Substitutions in a helical minibinder against the UPF0178 protein COLSTE_02377

The target is COLSTE_02377, a UPF0178 family protein from Coriobacteriia; the sequence used here may be only one domain of it. The binder is a 66-residue minibinder built mainly from three helices. Every structure and every effect on binding described here is computed by a structure prediction model, not measured, so whether any of these designs really binds is unknown.

Target sequence: MIQVESGFDHLPLHNVRIFPMPTLIIDADACPVTREALACARSARIPVLIAGNSTQNLARRIRRDDPRDAEHTRGRDATHPGFWAETLDVSCGADSADFAIIERLEPGDVVVTQDIGLASMVLGRGAAAIGVRGHVYNKATIDMQLFIRHEEKKVRRAGGRTQGPAAFTDDDRERFQRNLAQLLREALES
Starting binder sequence: QRRRAIAAARRVLSDDDFDEEDREQAERLMELYERRRHGDRDDDDDDDFDEIIERALEALLEFARQ

Co-folded model of the target and the binder:
């Protein structure tokens, strides 16, 4: 549908976009793929929110590299919504990262996280979630994954053994990039 | 019966919306479910275990009904 350009351009819209764009939200805690996620969002022209207490140096680099970040050239211009990155510093408490992400989350957003519990909440809000190795969390299987994690924890407390996480590989990184790029394309099309 | 539910879950998991990690985790869940059933006669006080597994399998079957 072609927007009625004159109607939208002349209306003061209380900082709410007429057509909400997806935001990529990165749970940066122990995330080995932050650079890859930013590259995917830049290619897709999707804004990014990076949540975590270790984002300060990344925030300074992102701000300087964003072509919209210069005082005179960074647009209040919404005619080309695109890649923009900002940080959400949650150093005031470990639980506040999950809360801050969920409070900012909109339906149709995409979240990168290793935390299956956070991923479950993200899916419950109508957004998508992807793991750092490229697994796209699915509403139909996420409860199963939570249950298996719980059962493995029970075995370890009883003195048994479980398989530890495999080392992070280049194949994991490539799968993440591929699957995130696809997920962002799907998010733009909805 | 449990075997019928497991067979149905395997059919649902072949859908393109599920990846190999989903299938691997589902097989692990089904192994835990079957192992508990076979060895569970003396380990008797976790009614929640079977109920939680049945809820997880039902979530898969609900996906198929969309």
């Amino acid at each position: 549908m072609i927007q009625v350009e004159s109607g939208f351009d002349h209306l003061p819209l209380h900082n709410v976009r007429i057509f909400p764009m997806p935001t990529l939200i990165i749970d940066a805690d122990a995330c080995p793929v932050t650079r890859e996620a930013l590259a995917c969002a830049r290619s897709a022209r999707i804004p990014v929110l990076i949540a975590g207490n270790s984002t300060q140096n990344l925030a300074r680099r992102i701000r300087r590299d964003d072509p919209r970040d210069a005082e005179h050239t960074r647009g209040r211009d919404a005619t080309h919504p695109g890649f923009w990155a900002e940080t959400l510093d949650v150093s005031c408490g470990a639980d506040s990262a999950d809360f801050a992400i969920i409070e900012r989350l909109e339906p149709g957003d995409v979240v990168v996280t290793q935390d299956i519990g956070l991923a479950s909440m993200v899916l419950g809000r109508g957004a998508a979630a992807i793991g750092v190795r490229g697994h796209v969390y699915n509403k139909a299987t996420i409860d199963m994954q939570l249950f298996i994690r719980h059962e493995e924890k029970k075995v370890r407390r009883a003195g048994g053994r479980t398989q530890g996480p495999a080392a992070f590989t280049d194949d994991d990184r490539e799968r993440f990039q591929r699957n995130l790029a696809q997920l962002l394309r799907e998010a733009l099309e909805s | 019966q449990r075997r019928r539910a497991i067979a149905a879950a395997r059919r649902v998991l072949s859908d393109d919306d599920f990846d190999e990690e989903d299938r691997e985790q589902a097989e692990r869940l089904m192994e835990l479910y079957e192992r508990r059933r076979h060895g569970d006669r003396d380990d008797d006080d976790d009614d929640d275990f079977d109920e939680i597994i049945e809820r997880a399998l039902e979530a898969l079957l609900e996906f198929a009904r969309q």

The site on the target centers on a helix that carries Asp143, Met144, Gln145, Phe147, Ile148, Glu151, Glu152, Lys154 and Val155. The loop leading into it contributes Arg133, Gly134, His135, Val136, Asn138, Ala140 and Thr141. Further along the chain, Arg161, Gln163, Gly164 and Ala166 lie in a loop, and Asp172 and Arg175 on another helix. The surface is therefore mixed, with greasy side chains in the middle of the helix and both basic and acidic groups around them. The model does not settle on one placement for the starting binder, so its contacts cannot be read at the outset. Each step below is compared with the working design, meaning the best design so far.

The first step pairs E21A, on the binder's second helix, with L60M, on its third. What Glu21 and Leu60 touch beforehand is unknown, because the starting placement is uncertain. Against the working design, the E21A and L60M variant is predicted to lose on affinity, by a plain margin. Its placement is no clearer, so the contacts offer no explanation and neither substitution can be singled out. The starting design remains the working design.

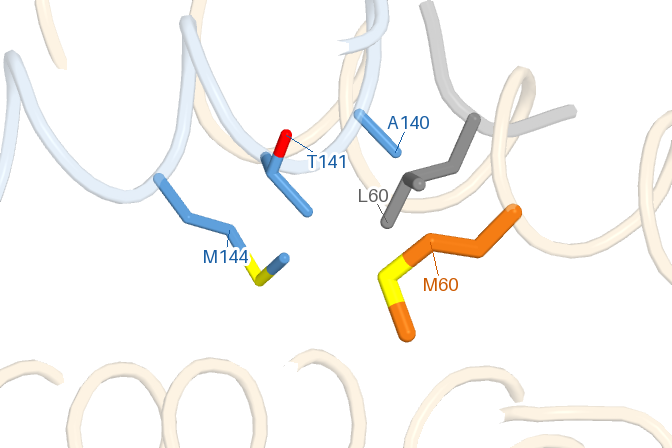
Close-up of L60M, with the old side chain in gray, the new one in orange and the target's Ala140, Thr141 and Met144 in blue. The close-ups each come from a single predicted structure, whose polar contacts are dashed; the description keeps to bonds found in a majority of the models.

The next step is A56F, on the third helix. Alanine is a small side chain, and its surroundings in the starting design are again undefined. Predicted binding of this binder to the target, given A56F, rises plainly. The model now places the binder with confidence, and Phe56 rests against the target's Thr141 and Met144. A likely reason is that the large aromatic ring offers far more nonpolar surface than a methyl group. A56F is carried forward.

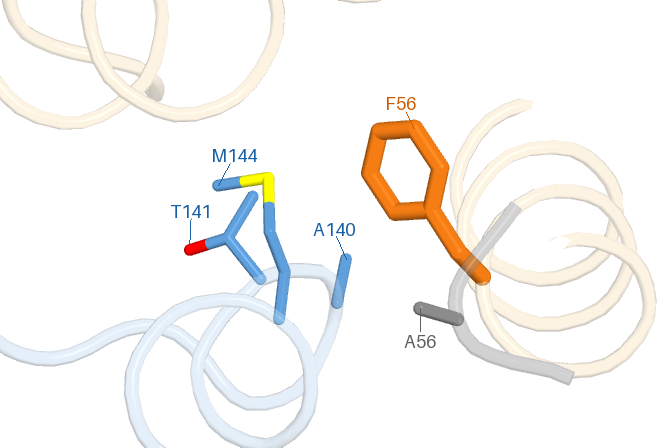
Close-up of A56F beside the target's Ala140, Thr141 and Met144.

The following step combines L29I, on the second helix, with F56V, on the third. In the working design Leu29 lies against the target's Met144 and Phe147, while Phe56 covers Thr141 and Met144. On the matter of L29I with F56V, predicted binding suffers badly. The variant has no reliable placement, so no new contacts can be described. Valine is smaller than phenylalanine and not aromatic, which may contribute, but the two changes are not separated here. The working design is unchanged.

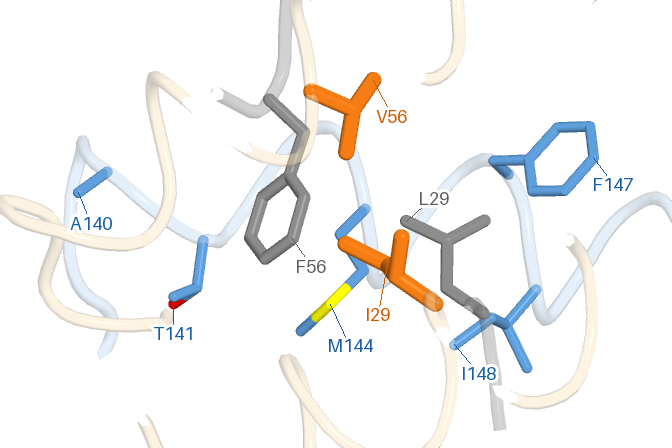
Close-up of L29I and F56V, with the variant laid onto the earlier design's pose, beside the target's Ala140, Thr141, Met144, Phe147 and Ile148.

Next come D19E, in the loop before the second helix, and E20P, at the start of that helix. Asp19 hydrogen-bonds to the target's His135, whereas Glu20 has no lasting contact with the target. The predicted outcome of D19E with E20P is that it destabilizes the complex with the target, plainly though not drastically. The model loses its grip on where the binder sits, so the fate of the His135 contact is unclear, as is each substitution's share. The working design is kept.

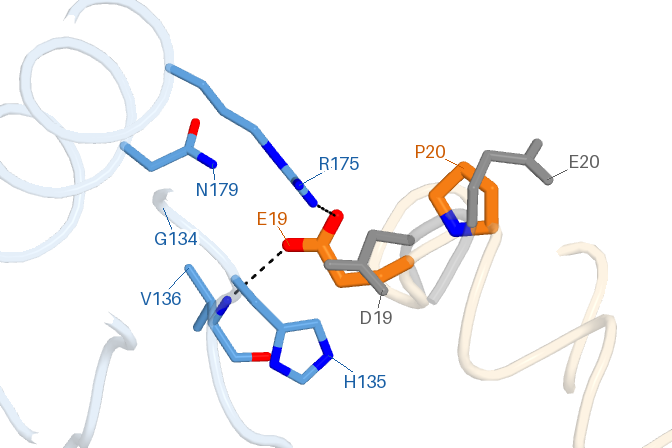
Close-up of D19E and E20P beside the target's Gly134, His135, Val136, Arg175 and Asn179.

D19E is then tried alone, starting from the same Asp19 hydrogen bond to His135. Against the working design, the D19E variant is predicted to lose on affinity, again plainly. The placement is uncertain once more. Glutamate keeps the negative charge but is longer, so the likely inference is that length matters here as well as charge. This single change is enough to cause a loss, and Asp19 stays.

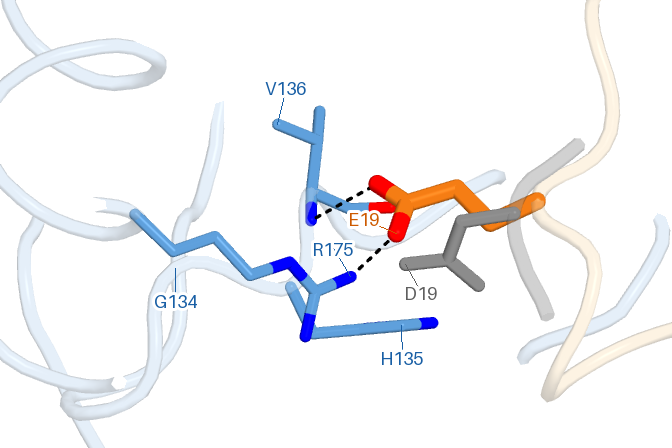
Close-up of D19E beside the target's Gly134, His135, Val136 and Arg175.

The next step is D22T, near the start of the second helix. Asp22 both hydrogen-bonds to the target's Thr141 and lies against it. Predicted binding of this binder to the target, given D22T, drops by a large amount. No dependable placement remains from which to read contacts for Thr22. Threonine lacks aspartate's charge, which may be what the position misses. Asp22 is retained.

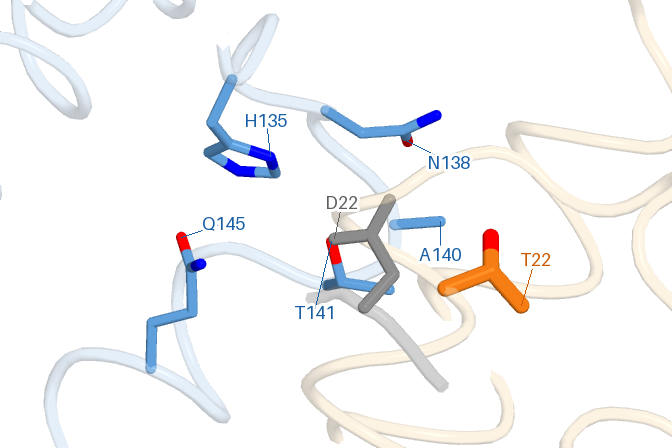
Close-up of D22T, with the variant laid onto the earlier design's pose, beside the target's His135, Asn138, Ala140, Thr141 and Gln145.

D19E returns in the next step, now with R35Y, toward the far end of the second helix. Asp19 still holds its hydrogen bond to His135, and Arg35 has no consistent contact with the target. On the matter of D19E with R35Y, predicted binding suffers badly. The placement is lost. D19E alone gives a smaller fall, so R35Y may add to the damage, though it is never tried by itself. Neither change is carried forward.

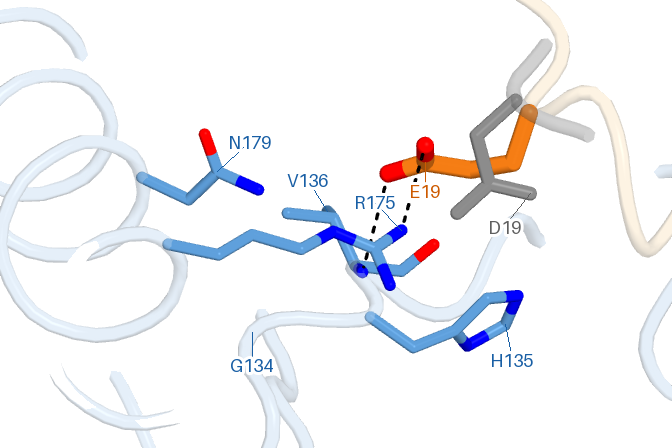
Close-up of D19E, in the variant that also carries R35Y, beside the target's Gly134, His135, Val136, Arg175 and Asn179.

The next step joins L13I, on the first helix, with F49H, at the start of the third. Leu13 only grazes the target's Thr141, while Phe49 lies against Phe147. The predicted outcome of L13I with F49H is that it strongly destabilizes the complex with the target. The model cannot place the variant reliably, so the contacts do not show which change is responsible. The working design stays as it was.

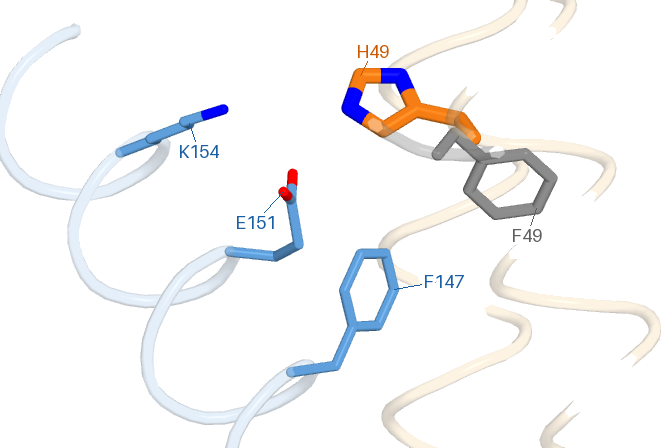
Close-up of F49H beside the target's Phe147, Glu151 and Lys154.

The following step makes E20P and E21V together at the start of the second helix. Glu20 has no lasting contact; Glu21 lies against the target's His135 and hydrogen-bonds to Gln145. Against the working design, the E20P and E21V variant is predicted to win on affinity, by a plain margin. The binder shifts on the target. Pro20 now meets Arg175, and Val21 meets Arg133 and His135, giving up the bond to Gln145. Elsewhere, Glu24 gains a salt bridge with Arg133, Arg28 reaches Gln163 and Leu32 reaches Ile148. In exchange, Asp17 loses a hydrogen bond from its backbone to Asn138, and Phe18 leaves Asn138 and Ala140. The new salt bridge, which pairs opposite charges, probably helps, but the two substitutions cannot be credited separately. Both are carried forward.

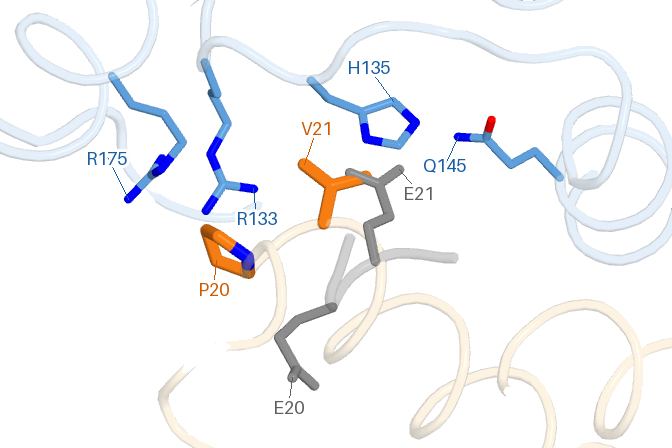
Close-up of E21V and E20P beside the target's Arg133, His135, Gln145 and Arg175.

Q25D and R28K come next, both on the second helix. Gln25 rests on the target's Gln145 and Ile148. Arg28 covers Ile148 and Gln163 and forms a salt bridge with Glu152. Predicted binding of this binder to the target, given Q25D with R28K, drops by a large amount. The placement is no longer reliable, so it is unclear whether Lys28, which keeps the positive charge, still pairs with Glu152. Both original residues stay.

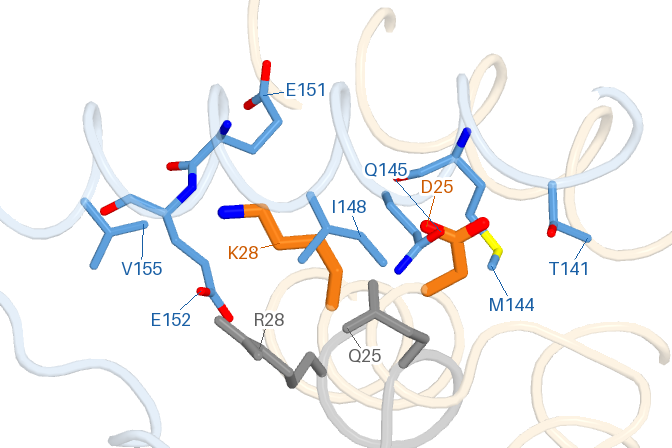
Close-up of R28K and Q25D, with the variant laid onto the earlier design's pose, beside the target's Thr141, Met144, Gln145, Ile148, Glu151, Glu152 and Val155.

The next step pairs L29V, on the second helix, with I52S, on the third. Leu29 now lies against the target's Phe147 and Ile148, and Ile52 against Phe147. On the matter of L29V with I52S, predicted binding suffers badly. The variant has no trustworthy placement. Both new side chains are smaller, and serine is also polar, so a loss of nonpolar contact is a reasonable inference, with the shares unknown. The working design is unchanged.

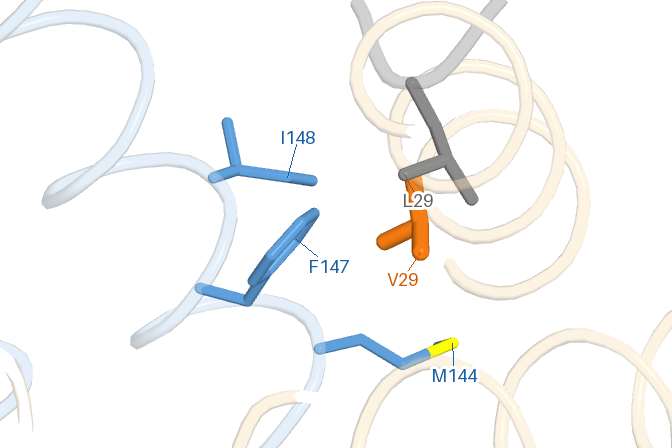
Close-up of L29V beside the target's Met144, Phe147 and Ile148.

Q25D is then tried alone, with Gln25 still resting on Gln145 and Ile148. The predicted outcome of Q25D is that it strongly destabilizes the complex with the target. The placement is lost, and the contacts do not say why. The result does show that Q25D needs no help from R28K to cause a large fall in this design. Gln25 stays for now.

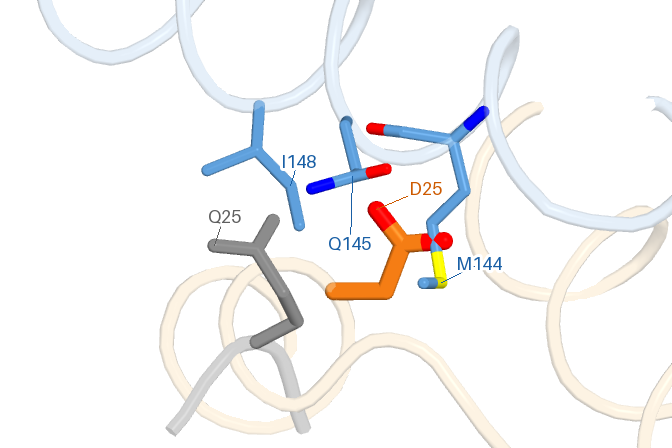
Close-up of Q25D, with the variant laid onto the earlier design's pose, beside the target's Met144, Gln145 and Ile148.

The next step is L29S, which replaces the leucine lying against Phe147 and Ile148. Against the working design, the L29S variant is predicted to lose on affinity by a large margin. No reliable placement remains. Serine is small and polar, so it probably cannot replace leucine's nonpolar contact with these two residues. Leu29 is kept.

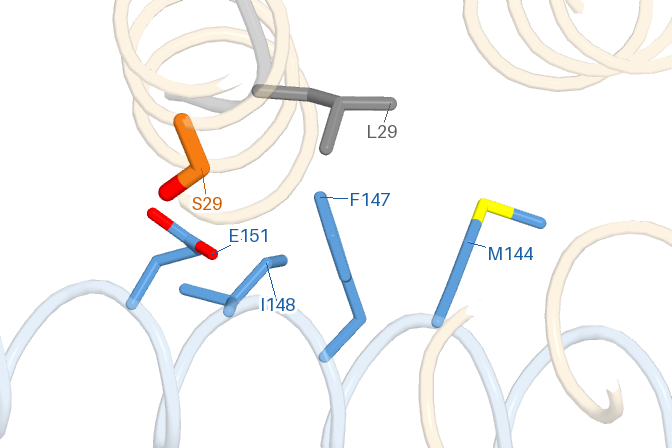
Close-up of L29S beside the target's Met144, Phe147, Ile148 and Glu151.

H38R, near the end of the second helix, is now combined with F49H. His38 has no lasting contact with the target, while Phe49 touches Phe147 and Glu151. Predicted binding of this binder to the target, given H38R with F49H, drops by a large amount. This time the placement is clear: His49 stays against Phe147 and hydrogen-bonds to Glu151, Ile53 gains contact with Phe147, and Arg28 leaves Gln163. Arg38 still finds no partner. These contacts do not account for so large a fall, and the two changes remain unseparated. Neither is adopted.

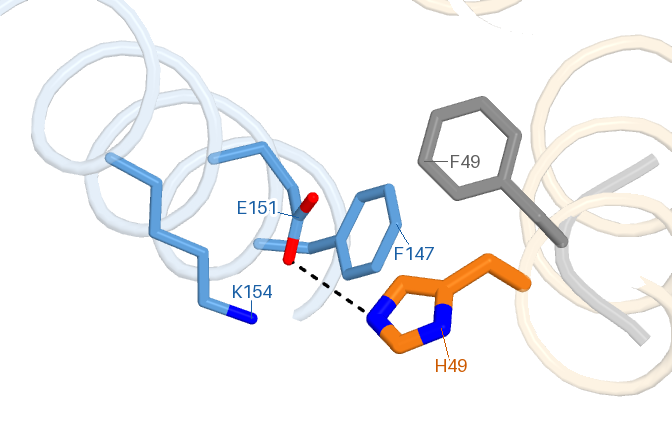
Close-up of F49H, in the variant that also carries H38R, beside the target's Phe147, Glu151 and Lys154.

F49Y follows, at the same position against Phe147 and Glu151. On the matter of F49Y, predicted binding suffers plainly. Tyr49 keeps Phe147 but no longer meets Glu151, and Asp19 loses its hydrogen bond to His135. The lost contacts are consistent with the fall, though they do not prove its cause. Phe49 stays.

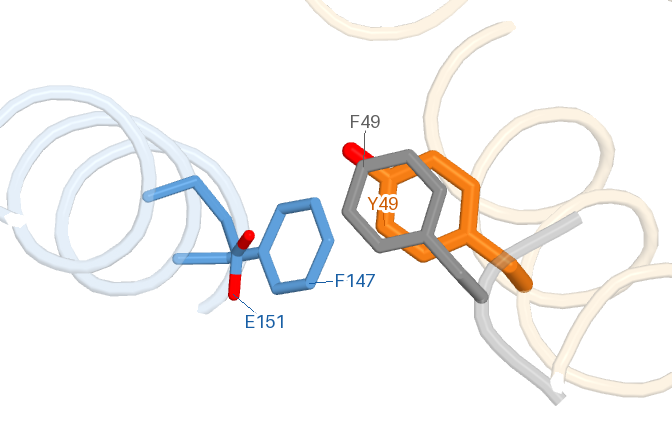
Close-up of F49Y beside the target's Phe147 and Glu151.

Q25D is next paired with I52R, on the third helix. Gln25 rests on Gln145 and Ile148, and Ile52 on Phe147. The predicted outcome of Q25D with I52R is that it plainly stabilizes the complex with the target. Asp25 lies against Met144 and Ile148 and hydrogen-bonds to Gln145, while Arg52 keeps contact with Phe147. Asp19 now rests on His135 and Ile53 on Phe147, although Leu32 leaves Ile148 and Glu152. Because Q25D alone did badly, its value seems to depend on Arg52 being present; I52R has not been tried alone. Both substitutions are carried forward.

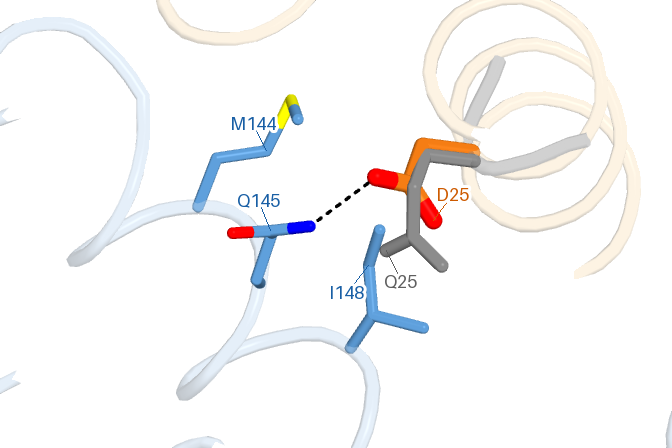
Close-up of Q25D, in the variant that also carries I52R, beside the target's Met144, Gln145 and Ile148.

F49H is now made alone in this updated design, where Phe49 touches Phe147 and Glu151. Against the working design, the F49H variant is predicted to win on affinity, by a plain margin. His49 keeps Phe147 but not Glu151. Arg65 gains contact with Val136, while Phe63 leaves Asn138 and Thr141. Histidine is still aromatic, which may preserve what matters against Phe147, but the contacts alone do not explain the gain. F49H is carried forward.

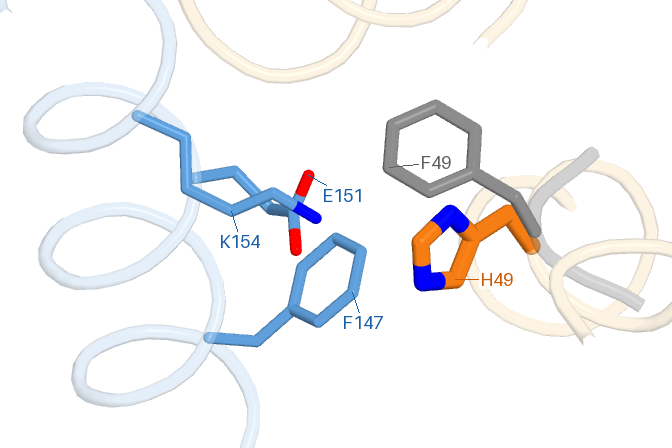
Close-up of F49H beside the target's Phe147, Glu151 and Lys154.

This last variant is the best design overall. It differs from the start by E20P, E21V, Q25D, F49H, I52R and A56F, and its predicted binding is far better, with a confidently placed interface.

Final binder sequence: QRRRAIAAARRVLSDDDFDPVDREDAERLMELYERRRHGDRDDDDDDDHDERIERFLEALLEFARQ

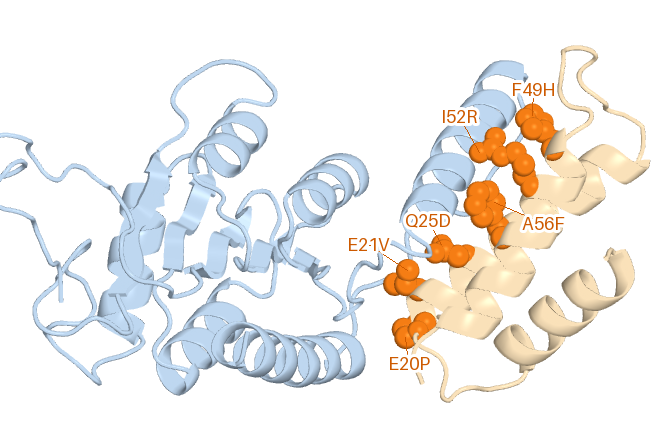
The whole final complex, with the target in pale blue, the binder in pale orange and the side chains that differ from the start as orange spheres.

The predictions favor a binder that covers the target's Met144, Phe147 and Ile148 with nonpolar and aromatic side chains and places charge around them. Leu29 touches all three in the final design, and a small polar residue there is best avoided; isoleucine and valine also accompany large losses, but only alongside other changes. Phe56 is the clearest gain, since a large aromatic does far better than alanine. Position 49 suits an aromatic against Phe147, but the choice depends on context: histidine helps only in the later design, and tyrosine falls short in the earlier one.

Around that center, charge should match the neighbor. Glu24 pairs with Arg133 and Arg28 with Glu152, so acidic residues suit the first spot and basic ones the second, although neither position is tested alone. Asp19, beside His135, should not be lengthened to glutamate. Asp22 should not become threonine, at least in the early design where that was tried. Proline at 20 and valine at 21 work as a pair near Arg175 and His135, with their separate effects unknown. Asp25 and Arg52 should likewise be treated as a pair, because aspartate at 25 fares badly with isoleucine at 52. The broader lesson is to retest a substitution when its surroundings change, since a residue that fails in one design may be favored in another.